An aspartate on a loop between helices marks this site on an ANTAR domain-containing protein from Nocardioidaceae. Around it, hydrophobic side chains mix with charged ones, and the starting nanobody meets this surface mainly through CDR3. Every structure and binding outcome described here is computed rather than measured.

Target sequence: MERDEEQDEHRAQLDRLRFVQAVAEHATQVVALITRARSVDEAVVTVARLLDVDEVTVMSGLAQFNLLALTRPATERRAALLAEPS

Starting nanobody: QVQLVETGGGLVQAGGSLRLSCAASGSISSFYRMGWFRQAPGKEREFVATISRSGDSTYYADSVKGRFTISRDNGKNMVYLQMHSLKPEDTAIYYCAASNSIFIRRPENYDYWGQGTQVTVSS

The two are predicted to dock like this:
Amino acid sequence: MERDEEQDEHRAQLDRLRFVQAVAEHATQVVALITRARSVDEAVVTVARLLDVDEVTVMSGLAQFNLLALTRPATERRAALLAEPS
Amino acid sequence: QVQLVETGGGLVQAGGSLRLSCAASGSISSFYRMGWFRQAPGKEREFVATISRSGDSTYYADSVKGRFTISRDNGKNMVYLQMHSLKPEDTAIYYCAASNSIFIRRPENYDYWGQGTQVTVSS
Repeated sequence: MERDEEQDEHRAQLDRLRFVQAVAEHATQVVALITRARSVDEAVVTVARLLDVDEVTVMSGLAQFNLLALTRPATERRAALLAEPS
Repeated sequence: QVQLVETGGGLVQAGGSLRLSCAASGSISSFYRMGWFRQAPGKEREFVATISRSGDSTYYADSVKGRFTISRDNGKNMVYLQMHSLKPEDTAIYYCAASNSIFIRRPENYDYWGQGTQVTVSS
């Protein structure tokens, strides 16, 4: 019970890191898609296609997105965390 | 570990149908996505179809939309690819794959792979 909740939280944290990393790798394209979008829905659909994730992931991941996560040190730290086993 | 074994491949005439099955030796309900990919001789492995953990989210390559249907049965630990209106260009080795990441179509984001089953569509 408690161990299952810890695994779910770890998986959710990895998913957030993966999303931020995907944005970092395509940052200028993501911003361009958002600023050119005629609606929130269009932005979500086009970003989802660009990053190869579902729209729910984009909606939740872009809400209150911290742009400072795109700095090189943050990007490198996140890459290292995602390369760790389990 | 998880092992994936594809069955149901074979030779079929154009316009025909096949159903591929993927049996998993672990619980497939623990994976974010299960998918089918294919590789024709001399080509890169390409996305065919993927299905989410719950089964509520499916994605298809444009070349197979309307002809192929992915489904899963978590109780039987199975994933299926129902193929209709087969064309010679569908000829390939078909692979079942499983992912623990949020990414949908890219093969590099799938961690577990079967050995593949050959589908040959004759004209």

Numbering runs sequentially along each chain, not by an antibody scheme. All mutations are in the binder, and each candidate is compared with the working design, the best one so far.

The first candidate is I102V together with a second CDR3 mutation, written I102->V + R106->S. I102 rests against target D15, R18, F19 and V53, while R106 hydrogen-bonds to the target's L50 backbone and to the loop aspartate, D52. Computed binding goes down sharply. No reliable binding geometry emerges, and neither mutation can be blamed alone.

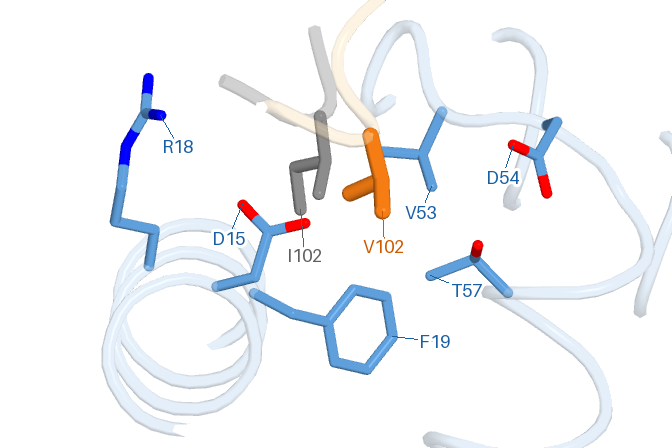
I102->V, with the old side chain in gray, the new one in orange, and target residues including D15, R18, F19 and V53 in blue. Only one of the repeated predictions is pictured each time, with dashes for its possible hydrogen bonds; only those that persist from model to model count as bonds in the text.

In S30->I + Y59->N, CDR1 residue S30 has no lasting contact, and CDR2 residue Y59 only grazes target D54. The pair is predicted to be neutral and is not kept. Neither new residue engages further, and gains elsewhere, including salt bridges to target D15 and D54, may offset contacts lost by binder I104 and R106.

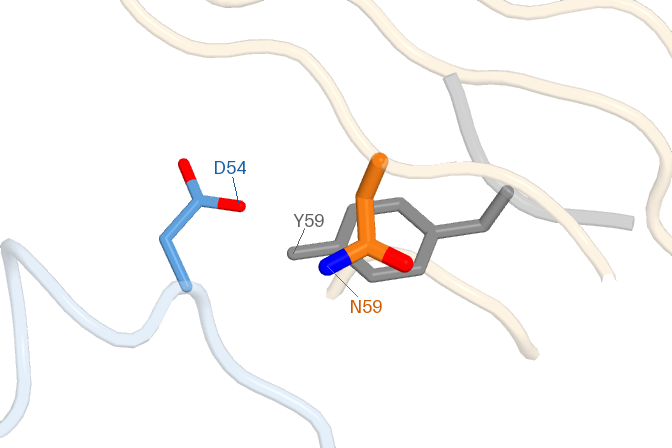
Y59->N beside target D54.

I102->H replaces the isoleucine lying against target D15, R18, F19 and V53. The candidate is predicted to bind far more weakly and cannot be placed with confidence. A polar ring probably suits the hydrophobic F19 and V53 poorly.

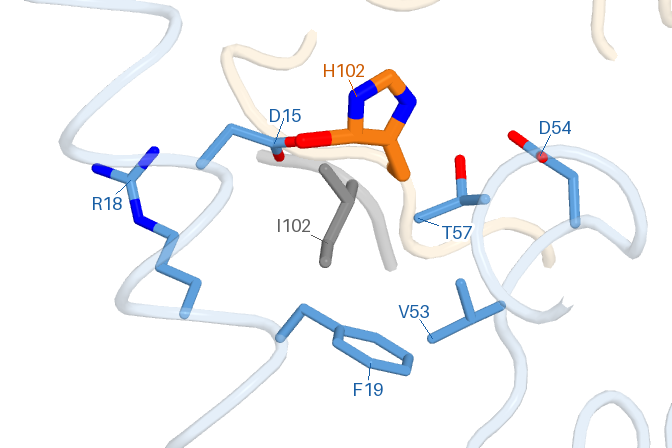
I102->H with target D15, R18, F19 and V53.

S57->M + N100->Q changes a CDR2 serine with no stable contact and a CDR3 asparagine that hydrogen-bonds to target R11 and, through its backbone, R18. Computed binding goes up, and this becomes the working design. M57 brushes target D54, Q100 keeps only the R18 bond, and binder R106 releases target L50. Binder R33 and R53 gain salt bridges to target D54 and D15, respectively, which may explain the gain, though neither mutation can claim it alone.

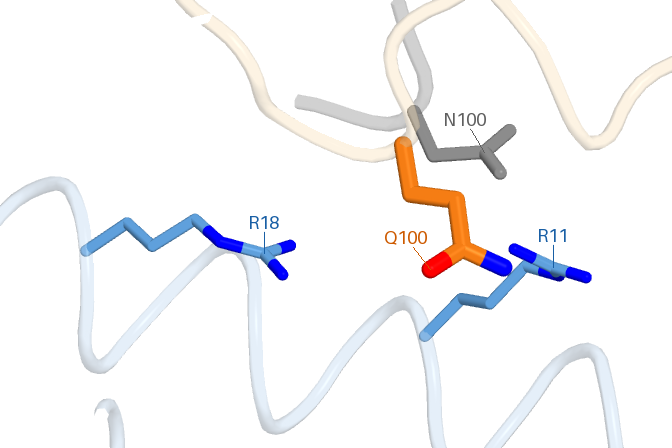
N100->Q with target R11 and R18.

Next comes Y59->H + I104->V. Y59 now packs against and hydrogen-bonds to target D54, while I104, in CDR3, lies along target D52, V53 and D54 and pairs its backbone with that of D52. The combination is predicted to be deleterious. The hydrogen bonds survive, but both smaller side chains stop packing against D54, a plausible cause.

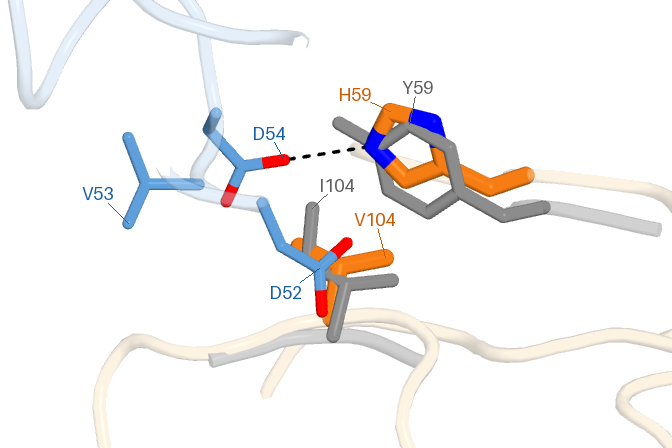
I104->V and Y59->H with target D52, V53 and D54.

R105->K alters a CDR3 arginine that holds target D52 by a backbone hydrogen bond, packing and a salt bridge. Computed binding goes down. Lysine keeps the charge but loses the salt bridge, suggesting that arginine's longer reach and forked tip matter here.

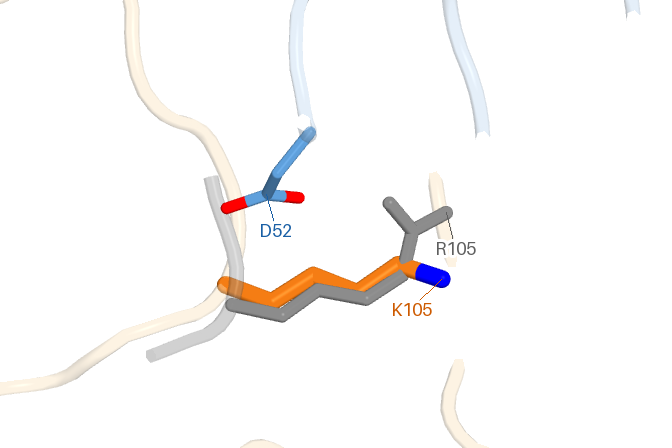
R105->K beside target D52.

M57->L + I104->L puts leucine at a position skimming target D54 and at another lying along target D52, V53 and D54. Computed binding is essentially unchanged, so the working design stands. L57 settles against target D54 and V56 while L104 lets go of D54, and these effects may cancel.

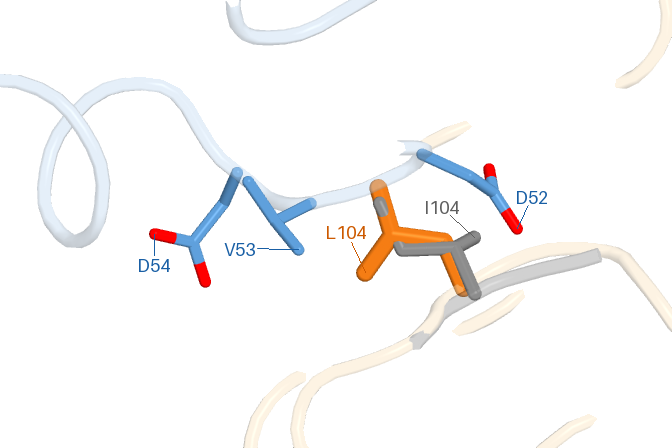
I104->L with target D52, V53 and D54.

Y59->F removes the hydroxyl from a tyrosine that touches and hydrogen-bonds to target D54. The mutation is predicted to be neutral and is not adopted. The ring still packs without the hydrogen bond, which probably adds little, as is common where water can serve as a partner instead.

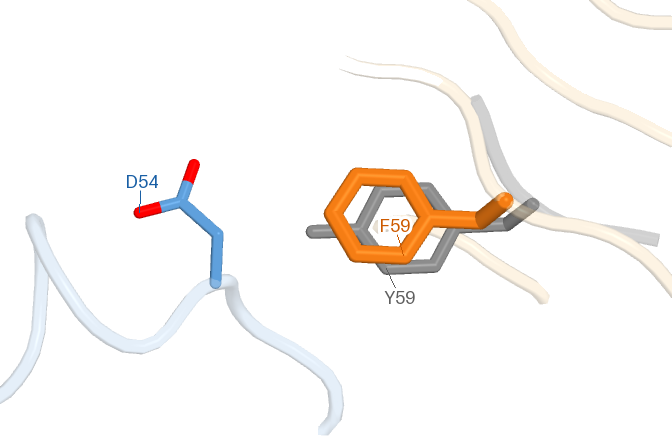
Y59->F beside target D54.

F103->Y adds a hydroxyl to the CDR3 ring seated against target R18, A22 and V53. Computed binding goes down steeply. The ring keeps A22 and V53 but trades R18 for target L51 and D52, and binder S101 also loses R18. The hydroxyl probably fits poorly and displaces the ring, a cost that a new bond from binder R106 to the L51 backbone does not repay.

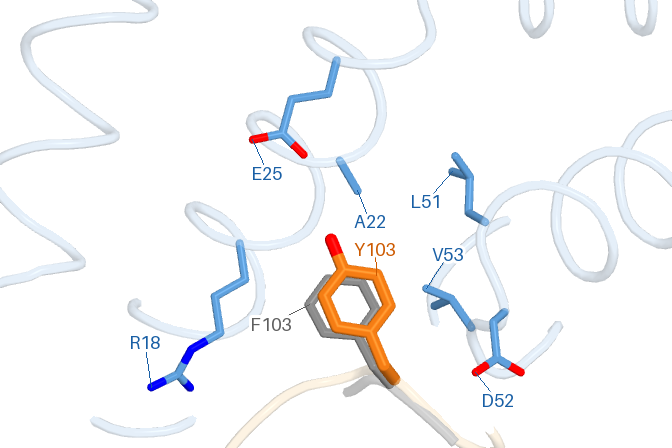
F103->Y with target R18, A22, L51, D52 and V53.

I104->K brings a positive charge to the position alongside target D52, V53 and D54. This candidate is predicted to bind more weakly. Lysine preserves the backbone bonds but loses D54 and forms no salt bridge, so it seems to give up packing for nothing in return.

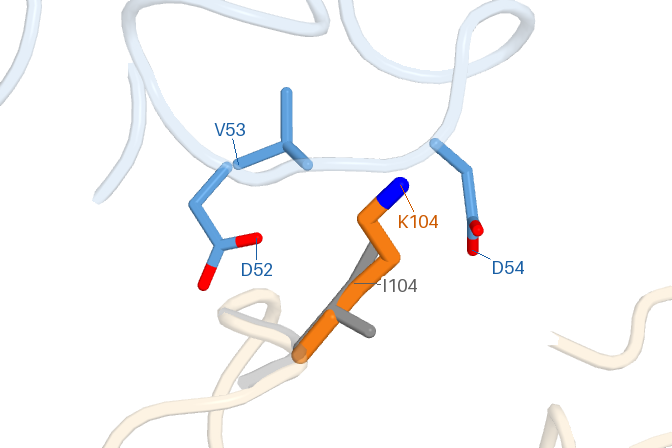
I104->K with target D52, V53 and D54.

S101->D + I102->F changes CDR3 neighbors: S101 leans on target R18, and I102 on D15, R18, F19 and V53. The pair is predicted to be strongly deleterious. F102 adds target T57, but D101 has no stable partner. New hydrogen bonds form around target D52, while binder R33 and R53 lose their salt bridges and Q100 its bond to R18. The bulkier ring, the new charge or both may shift how the nanobody sits.

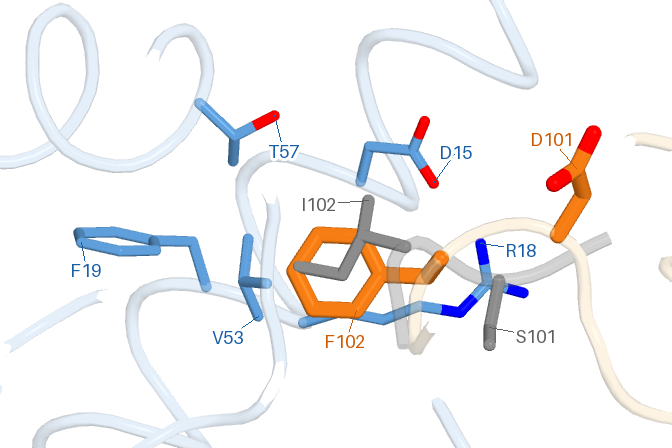
I102->F and S101->D with target D15, R18, F19, V53 and T57.

F31->Y + F103->W enlarges two rings, F31 in CDR1 against target D8 and R11, and F103 against target R18, A22 and V53. The candidate is predicted to bind much more weakly, with no dependable model of the complex. Crowding at 103 would agree with the tyrosine result there, but the mutations are not separated.

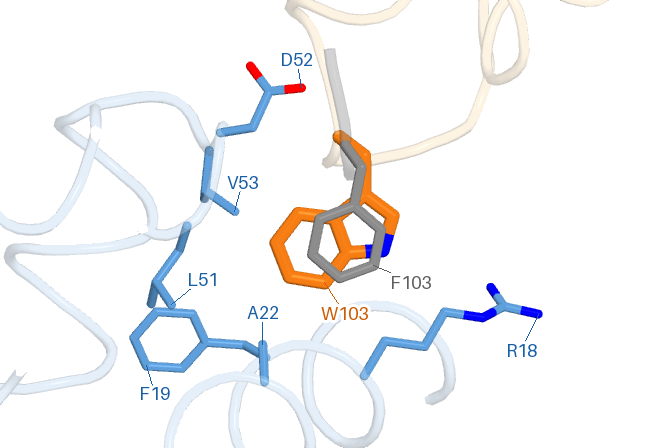
F103->W with target R18, F19, A22 and V53.

S101->G strips away the small side chain touching target R18. Computed binding holds level, and serine stays. Glycine hardly reaches R18, and binder F103 loses it too, suggesting that these particular contacts are dispensable.

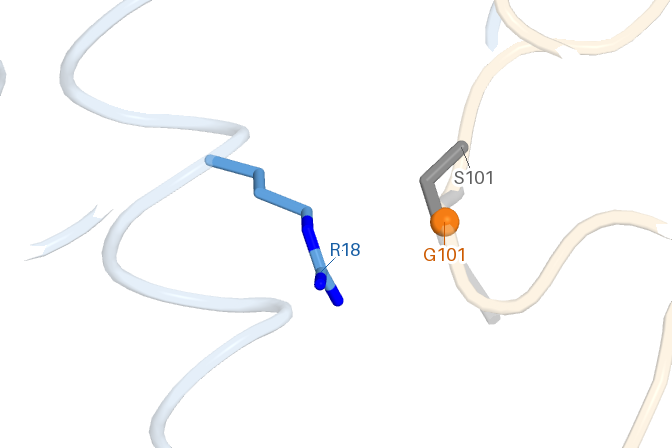
S101->G beside target R18.

I104->R revisits the isoleucine lying along target D52, V53 and D54. The mutation is predicted to be beneficial and joins the working design. Arginine retains the packing and backbone bonds, forms a salt bridge with D52, and hydrogen-bonds to the backbones of target A48 and V53. Binder R105 gives up its own D52 salt bridge, and M57 reaches target V56. Since lysine did not help, the gain likely comes from the reach and hydrogen bonding of the guanidinium group, beyond its charge.

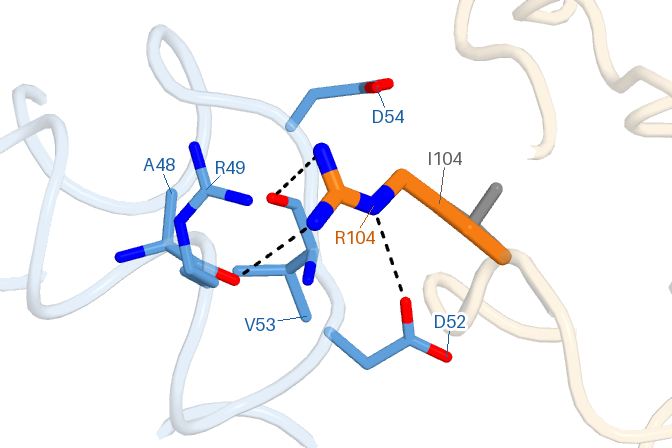
I104->R with target A48, R49, D52, V53 and D54.

S101->E places an acid where serine touches target R18. Computed binding goes down. Glutamate lies against R18 without forming a salt bridge. Binder F103 loses R18, but that happened harmlessly with glycine, so the contacts do not explain the drop.

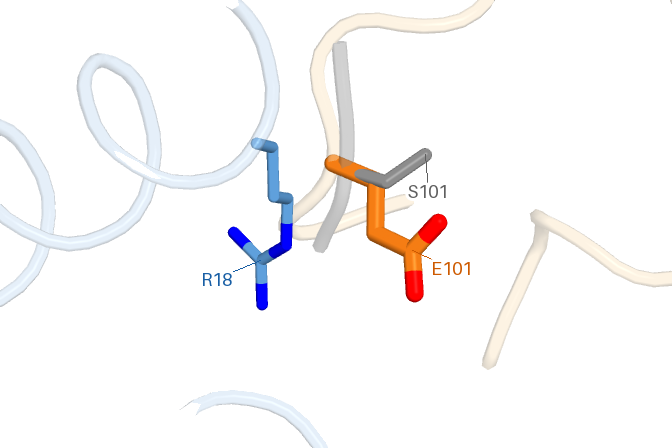
S101->E beside target R18.

In F31->P + S52->T, F31 now rests on target R11, and CDR2 residue S52 lightly touches target D54. The pair is predicted to bind more weakly. P31 loses R11 and T52 remains marginal, although binder R105 regains its salt bridge. Losing the ring or constraining CDR1 may be responsible, but T52 cannot be excluded.

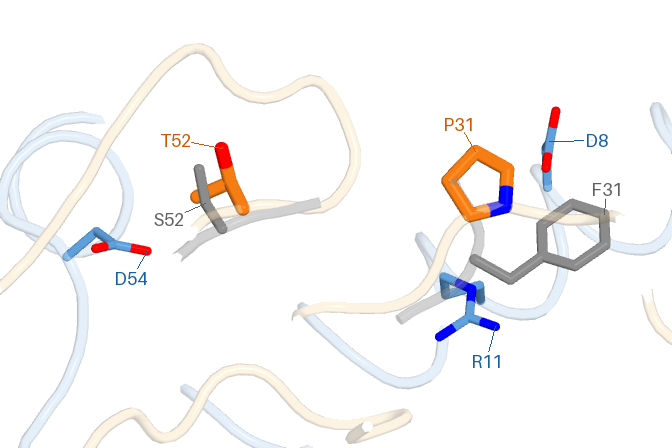
F31->P and S52->T with target D8, R11 and D54.

R53->K changes a CDR2 arginine that forms a salt bridge with target D15 but sits near the like charges of target R11 and R18. The mutation is predicted to be neutral and is not retained. Lysine keeps the bridge and avoids those close approaches, so the repulsion was probably minor.

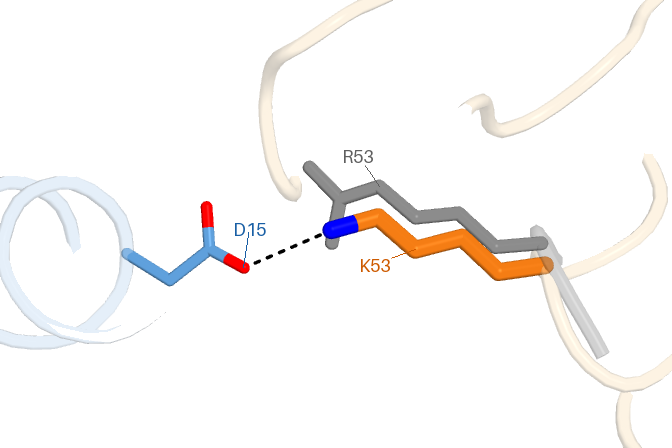
R53->K beside target D15.

The best design overall carries S57->M + N100->Q + I104->R. It has a confidently modelled interface and is predicted to bind far more tightly than the starting nanobody.

Final sequence: QVQLVETGGGLVQAGGSLRLSCAASGSISSFYRMGWFRQAPGKEREFVATISRSGDMTYYADSVKGRFTISRDNGKNMVYLQMHSLKPEDTAIYYCAASQSIFRRRPENYDYWGQGTQVTVSS

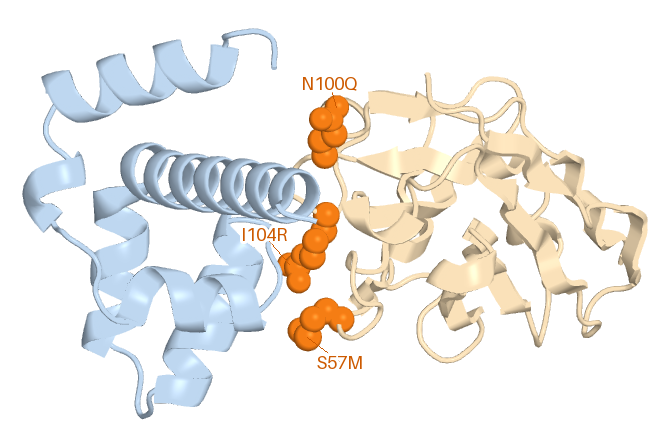
The final complex, with the target in pale blue, the binder in pale orange and side chains that differ from the start as orange spheres.

The predictions favor a binder whose CDR3 combines a closely fitted hydrophobic pair with a polar grip. Binder I102 and F103 cover the patch formed by target R18, F19, A22 and V53. Arginine is preferred to lysine at binder positions 104 and 105, where the backbone holds target D52 and the R104 side chain adds its own bonds. Around this core, the favored design has F31 against target R11, positive residues at 33 and 53 facing target D54 and D15, and M57 with Q100, whose benefit was seen only together.

There is some predicted latitude for phenylalanine at binder position 59, glycine at 101 and lysine at 53. The predictions argue against acids at 101, despite the nearby target arginine, and most strongly against altering the size or polarity of 102 or 103: every candidate that did so, alone or with another mutation, showed a large loss in computed binding.